Nanobody designs against a putative MerR family transcriptional regulator

The target was a putative MerR family transcriptional regulator from Actinomycetota, possibly a single domain of it: MSDLKPCIHTLPAWTAAGIRAVVPMSELPTVFPETFDKVARLVTAAGGMVVGPAYARYFGMPTDVVDMEIGFGIAAPVESEELVVTAHPTRRAVIATHIGPYDTLAESYEKLMPWLESQDLDLDDSMFEFYDTGPEVPPADTVTRLVFPLD

Starting nanobody, numbered sequentially along the chain: QVQLQESGGGLVQAGGSLRLSCAASGNISGFRLKGWYRQAPGKERELVAGIFLVFMTAYADSVKGRFTISRDNAKNTVYLQMNSLKPEDTAVYYCAVVSMAPPPNEKGDLYWGQGTQVTVSS

All structures and effects described here came from computational prediction, not measurement, and real binding may differ.

Design 1. R32Y replaced a CDR1 arginine that formed a salt bridge with the target's Glu129 and a hydrogen bond with its Tyr58, both on strands. The mutation was predicted to weaken binding greatly, and the starting design remained the incumbent. The mutant could not be placed reliably on the target. Tyrosine has no positive charge to pair with Glu129, which probably cost the binder an anchor.

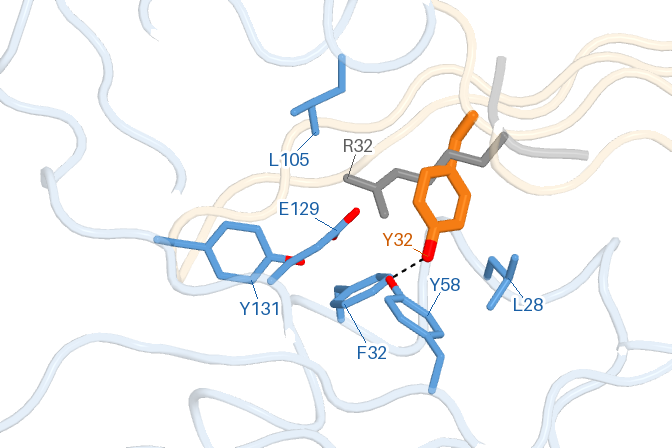
R32Y near the target's Tyr58 and Glu129, with the old side chain in gray, the new one in orange and target residues in blue. These views use one predicted model apiece and draw its polar contacts as dashes; a bond that most other predictions lack is treated as absent in the text.

Design 2. F55G removed a CDR2 ring that lay against the target's Tyr109, Met113 and Phe148. Predicted affinity fell far below the incumbent's. No dependable arrangement of the complex emerged, plausibly because glycine left this hydrophobic patch uncovered and made the loop more flexible.

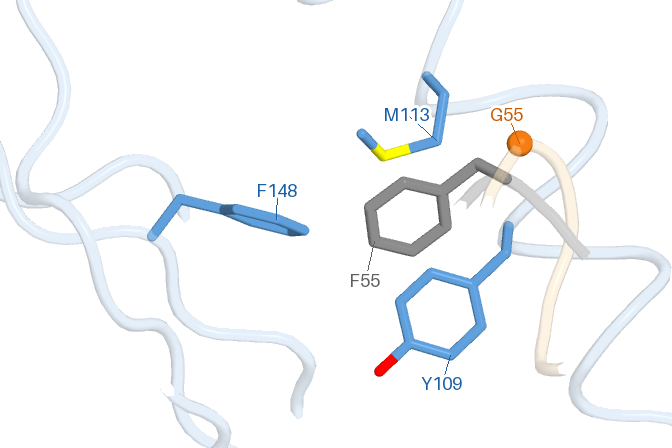
F55G beside the target's Tyr109, Met113 and Phe148.

Design 3. M56V and V98N were made together. Met56 in CDR2 had rested on the target's loop residues Met61 and Pro62, and Val98 in CDR3 on its helical Met25, Leu28 and Pro29. This was a much poorer predicted binder, and its position on the target was uncertain. Valine shortened the reach of one hydrophobic contact and asparagine made the other polar, so either could have been responsible.

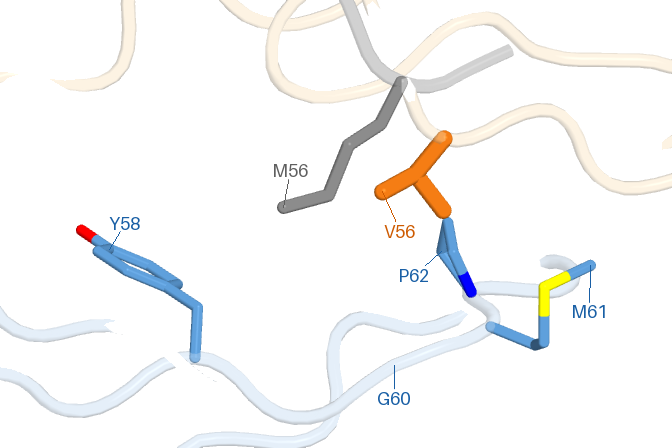
M56V near the target's Tyr58, Met61 and Pro62.

Design 4. V54N changed a CDR2 valine that touched Ala106, Tyr109 and Glu110 on a target helix. It was predicted to strengthen binding, and the design became the incumbent. Asn54 still packed against Ala106 and Glu110, but also hydrogen-bonded to the backbone of the first and to the second. In CDR1, Ser29 gained a hydrogen bond to the target's Glu107, and Gly30 a backbone bond to its Ala106. An amide apparently suited this partly polar surface, and the new network seemed to outweigh losses that included the bond from the binder's Asn73 to Glu110.

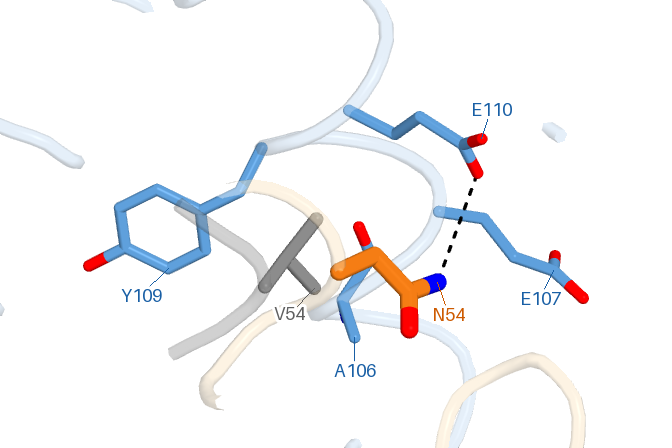
V54N with the target's Ala106, Glu107, Tyr109 and Glu110.

Design 5. L110H altered a CDR3 leucine that sat against the target's Ser26. The mutation was predicted to be very damaging and was discarded. His110 touched both Ser26 and Pro29, but the binder's Met100 lost a backbone hydrogen bond to the target's Asp103, and its Pro104 left the target's Phe36 and Phe72. Accommodating the rigid, more polar ring may have displaced the rest of CDR3.

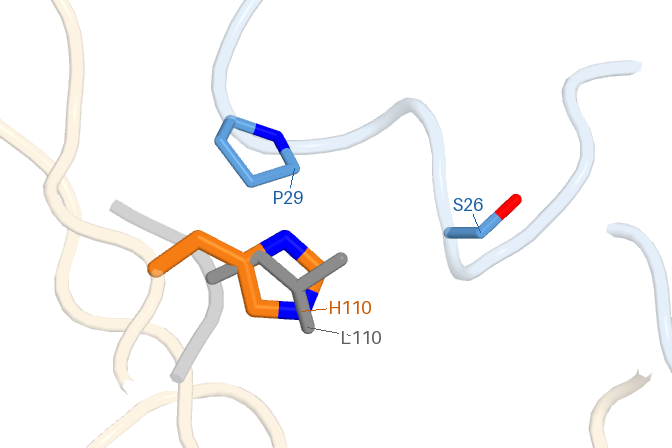
L110H next to the target's Ser26 and Pro29.

Design 6. F55V was combined with G108T. Phe55 had covered the target's Tyr109 and Met113, while Gly108 in CDR3 had made a backbone-to-backbone hydrogen bond with its Pro29. Predicted affinity fell, so design 4 stayed the incumbent. Val55 kept the same partners, and Thr108 bonded to the Pro29 backbone and packed on Pro29 and Pro33. However, the binder's Lys107 and Leu110 came away from the target's Thr30 and Ser26. A smaller hydrophobic group at 55 or crowding at 108 could each have contributed.

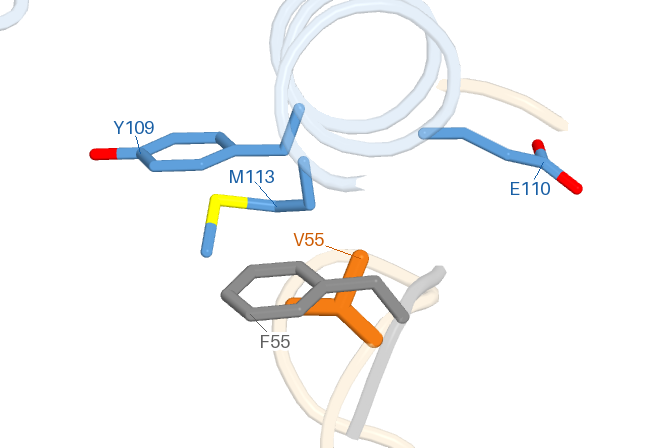
F55V beside the target's Tyr109, Glu110 and Met113.

Design 7. F55G was tried again, now with Asn54 present, removing the ring from the target's Tyr109 and Met113. It was predicted to weaken binding and was not kept. Gly55 made no lasting contact. The binder's Leu53 and Asn54 picked up the target's Leu105 and Tyr109, but Ser29 and Gly30 lost their hydrogen bonds to that helix. As in design 2, the result suggested that this patch needed a substantial hydrophobic side chain.

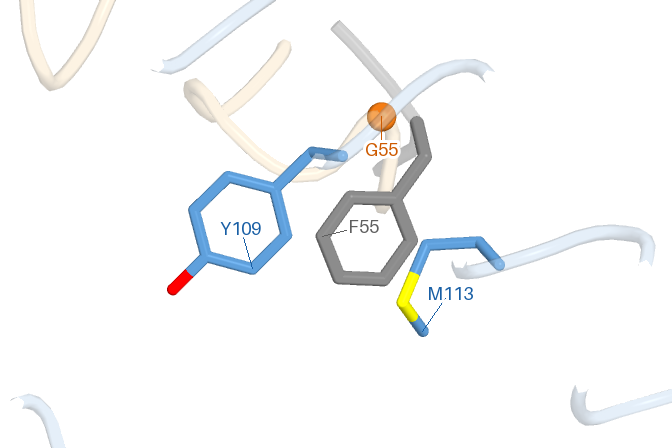
F55G in the Asn54 background, with the target's Tyr109 and Met113.

Design 8. L53I swapped a CDR2 leucine, which packed against the target's Ala106 and Tyr109, for its isomer. The mutant was a poorer predicted binder than the incumbent. Ile53 kept both contacts and added the target's Leu105, yet the CDR1 hydrogen bonds to Ala106 and Glu107 disappeared. Branching close to the backbone may have changed how the two binder loops sat against the helix, so that extra packing came at the expense of polar contacts.

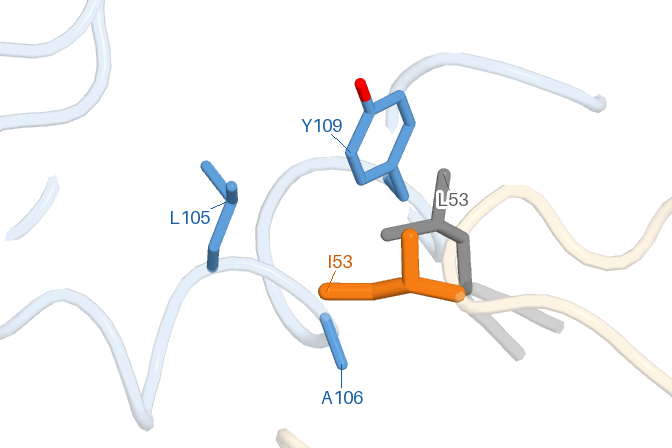
L53I among the target's Leu105, Ala106 and Tyr109.

Design 9. N105Y replaced a CDR3 asparagine that only grazed the target's Pro33 and Pro135. Predicted affinity rose, and this design took over as the incumbent, carrying Asn54 and Tyr105. The tyrosine lay against Gly134 and Pro135 in a target loop. Aromatic rings pack well on proline and on the exposed backbone of glycine, which probably turned a marginal position into a useful one.

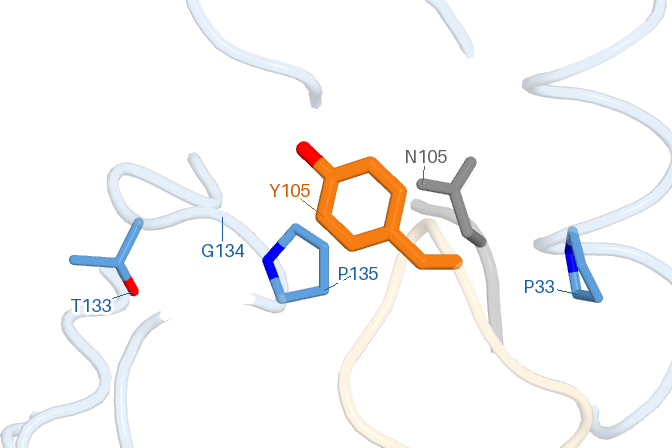
N105Y near the target's Pro33, Gly134 and Pro135.

Design 10. T57P changed a CDR2 threonine that had no persistent contact with the target. It was predicted to be tolerated, with about the same affinity, and the incumbent was retained. Pro57 merely brushed the target's Pro62. The position seemed too peripheral for a stiffer backbone there to matter much.

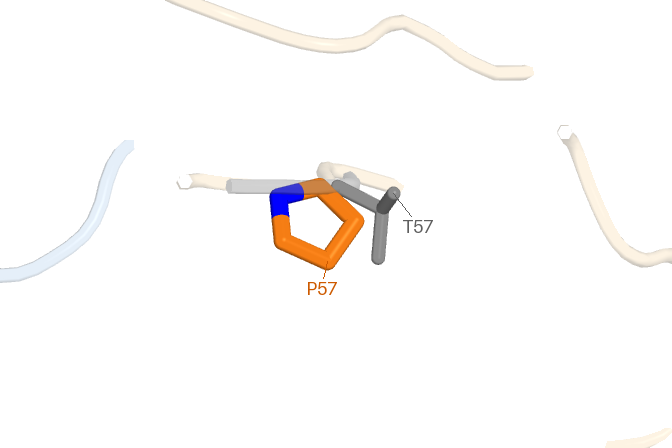
T57P, with no target residue near enough to be drawn.

Design 11. L53I was repeated with Tyr105 in place, where Leu53 touched the target's Tyr109. The mutation was predicted to be damaging and was dropped. Ile53 again contacted Leu105, Ala106 and Tyr109, and again the binder's Ser29 and Gly30 lost their hydrogen bonds. Its Phe31 also left the target's Asp103. The recurrence supported the idea that residue 53 influenced the seating of CDR1.

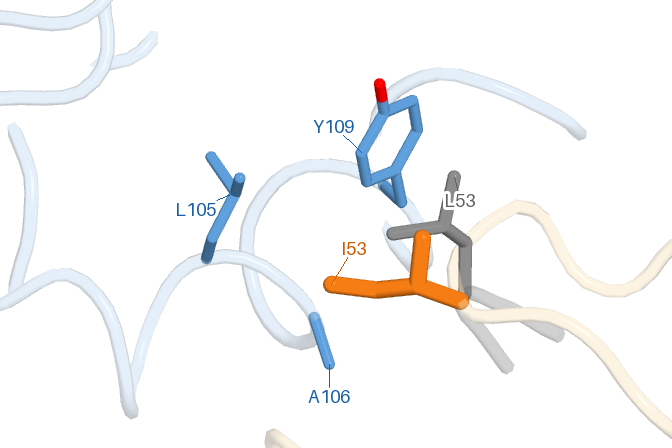
L53I in the Tyr105 background, with the target's Leu105, Ala106 and Tyr109.

Design 12. M100I replaced a CDR3 methionine that contacted the target's Phe32 and Tyr102. Predicted affinity fell relative to the incumbent. Ile100 kept Phe32 but exchanged Tyr102 for Leu28, and the binder's Tyr105 slipped off the target's Gly134. The longer, more flexible methionine may have fitted between the aromatic residues better than a branched side chain could.

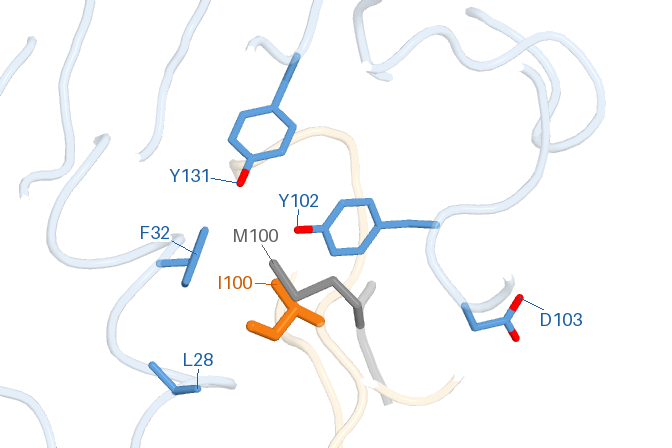
M100I with the target's Leu28, Phe32 and Tyr102.

Design 13. G108N, on its own, added a side chain to the glycine whose backbone bonded to the target's Pro29. This was predicted to weaken binding sharply, leaving the incumbent in place. Asn108 still hydrogen-bonded to the Pro29 backbone and packed against that residue. Elsewhere in CDR3, however, Pro103, Pro104 and Lys107 lost the target's Tyr102, Phe36 and Thr30, respectively. Glycine probably allowed a close approach or a backbone conformation on which the rest of the loop depended.

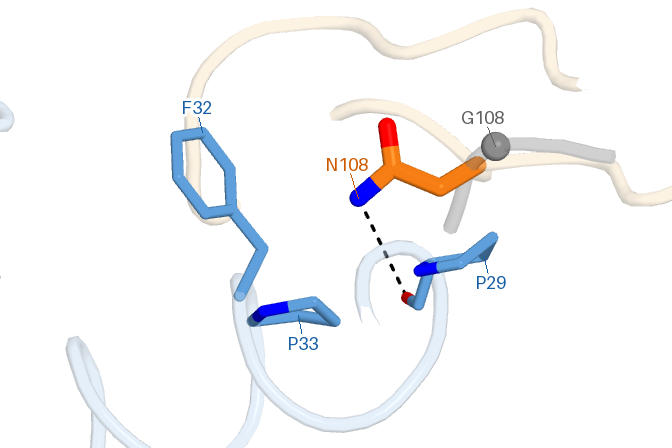
G108N beside the target's Pro29, Phe32 and Pro33.

Design 14. F52L was paired with G108V. Phe52 in CDR2 had spanned the target's Met25, Leu28, Pro62 and Val66, and Gly108 had supplied the backbone bond to Pro29. The result was a far poorer predicted binder. Leu52 retained only a glancing contact with Met25, and Val108 touched Pro29 without the hydrogen bond. The binder's Lys107 lost the target's Thr30, as it had with every replacement of Gly108. An underfilled hydrophobic site and a displaced CDR3 were both plausible causes, and their effects could not be separated.

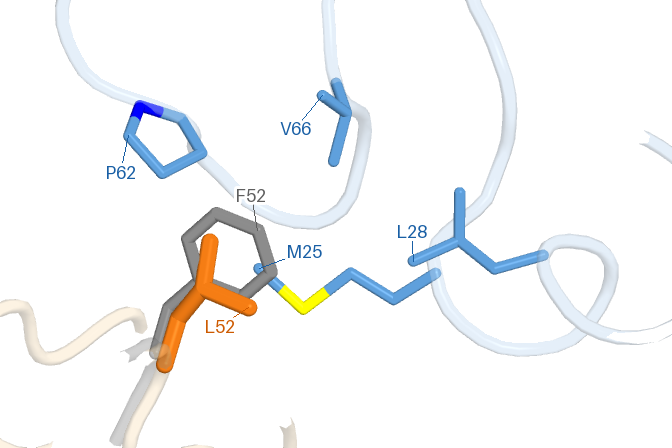
F52L among the target's Met25, Leu28, Pro62 and Val66.

Design 15. L33D and S99Y changed a CDR1 leucine that packed on the target's Met25 and a CDR3 serine that scarcely reached its Asp103. Together they were predicted to be severely damaging, and no trustworthy model of the complex resulted. Aspartate put a charge where hydrophobic packing had been, while tyrosine may have been too large for its space. Neither was tested alone.

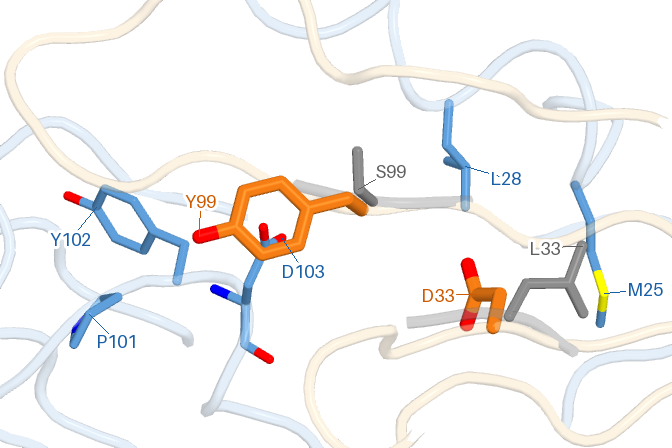
L33D and S99Y overlaid on the earlier design's pose, near the target's Met25, Leu28, Tyr102 and Asp103.

Design 16. L53V shortened the leucine that lay against the target's Tyr109. Predicted affinity fell steeply, and design 9 remained the incumbent. The mutant had no well-defined position on the target, so its contacts could not explain the loss. Valine shares isoleucine's branching near the backbone and has less reach, which may account for its faring worse still.

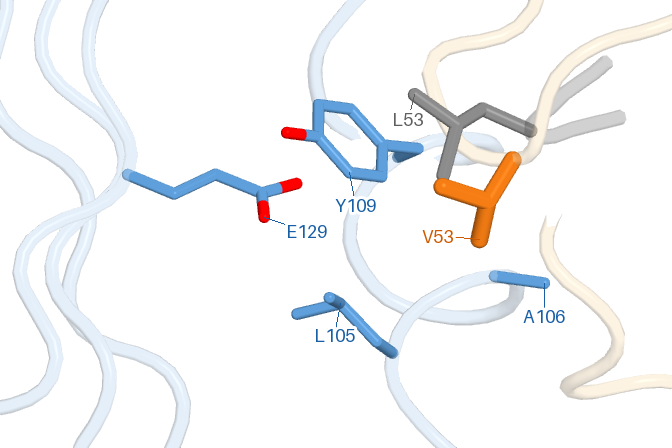
L53V near the target's Leu105, Ala106, Tyr109 and Glu129.

Design 17. G30S was combined with Y105V. Gly30 had made a backbone hydrogen bond with the target's Ala106, and Tyr105 had lain on its Gly134 and Pro135. The pair was predicted to weaken binding considerably and was rejected. Ser30 touched the target's Asp103 instead of bonding to Ala106, and Val105 only skimmed Pro33. The binder's Asn54 also lost its hydrogen bond to Glu110. Both sites appeared to suffer, though the share of each mutation was unknown.

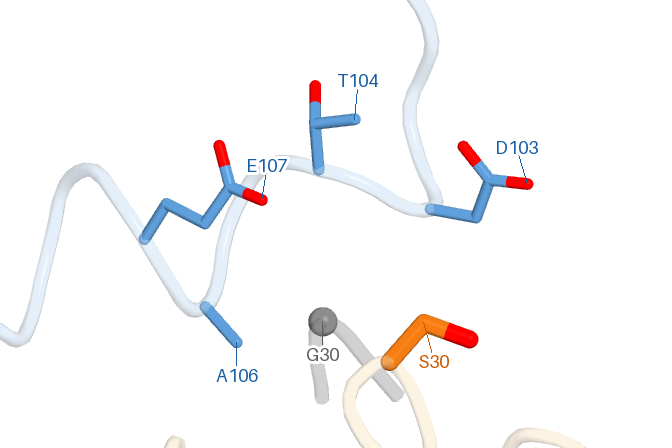
G30S with the target's Asp103, Thr104, Ala106 and Glu107.

Design 18. V98I and P104I were made together in CDR3, where Val98 touched the target's Pro29 and Pro104 touched its Phe36 and Ala54. The combination was predicted to be advantageous and became the incumbent. Ile98 simply kept the Pro29 contact, whereas Ile104 settled among the target's Phe32, Phe36, Tyr102 and Tyr131. Better filling of this aromatic pocket was a plausible explanation, but neither mutation was isolated.

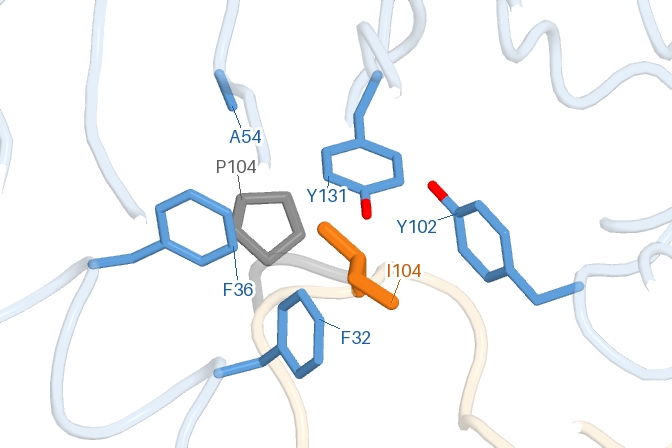
P104I among the target's Phe32, Phe36, Ala54, Tyr102 and Tyr131.

Design 18 was the best overall, carrying V54N, V98I, P104I and N105Y. It was a far better predicted binder than the starting nanobody, and its interface was modelled with confidence.

Final sequence: QVQLQESGGGLVQAGGSLRLSCAASGNISGFRLKGWYRQAPGKERELVAGIFLNFMTAYADSVKGRFTISRDNAKNTVYLQMNSLKPEDTAVYYCAVISMAPPIYEKGDLYWGQGTQVTVSS

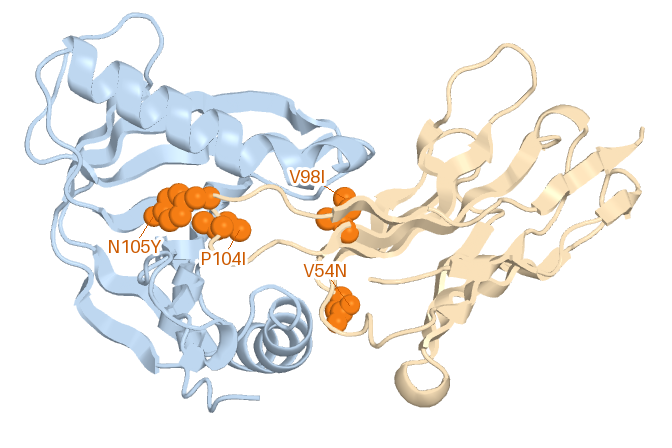
The final complex, with the target in pale blue, the binder in pale orange and side chains that differ from the start as orange spheres.

Taken together, the predictions favored hydrophobic packing supported by a few well-placed polar groups. On the binder, these groups were a positive Arg32 against the target's Glu129 and Tyr58, and an amide at 54 against its Ala106 and Glu110. The binder's Ser29, Gly30 and Arg71 also engaged that helix. Beside them, the target's Tyr109 and Met113 were best covered by leucine at binder position 53 and phenylalanine at 55.

In CDR3, the predictions favored a flexible Met100 against the target's Phe32, and an aromatic residue at 105, which in the final model touched the target's Phe36, Ala54, Phe72 and Pro135. Isoleucines at 98 and 104 were favored as a pair, with Ile104 occupying the aromatic pocket. The binder's Leu33, Phe52 and Met56 covered the target's hydrophobic surface around Met25 and Pro62, although they were only ever mutated alongside other residues. Position 57 tolerated proline.

The predictions argued against removing the charge at binder position 32, shrinking Phe55, placing β-branched residues at 53 or 100, putting histidine at 110, or adding a side chain at Gly108. Several such mutations gained contacts locally while losing others nearby, so the favored side chains were those that improved their own site and left CDR1 and CDR3 well seated on the target.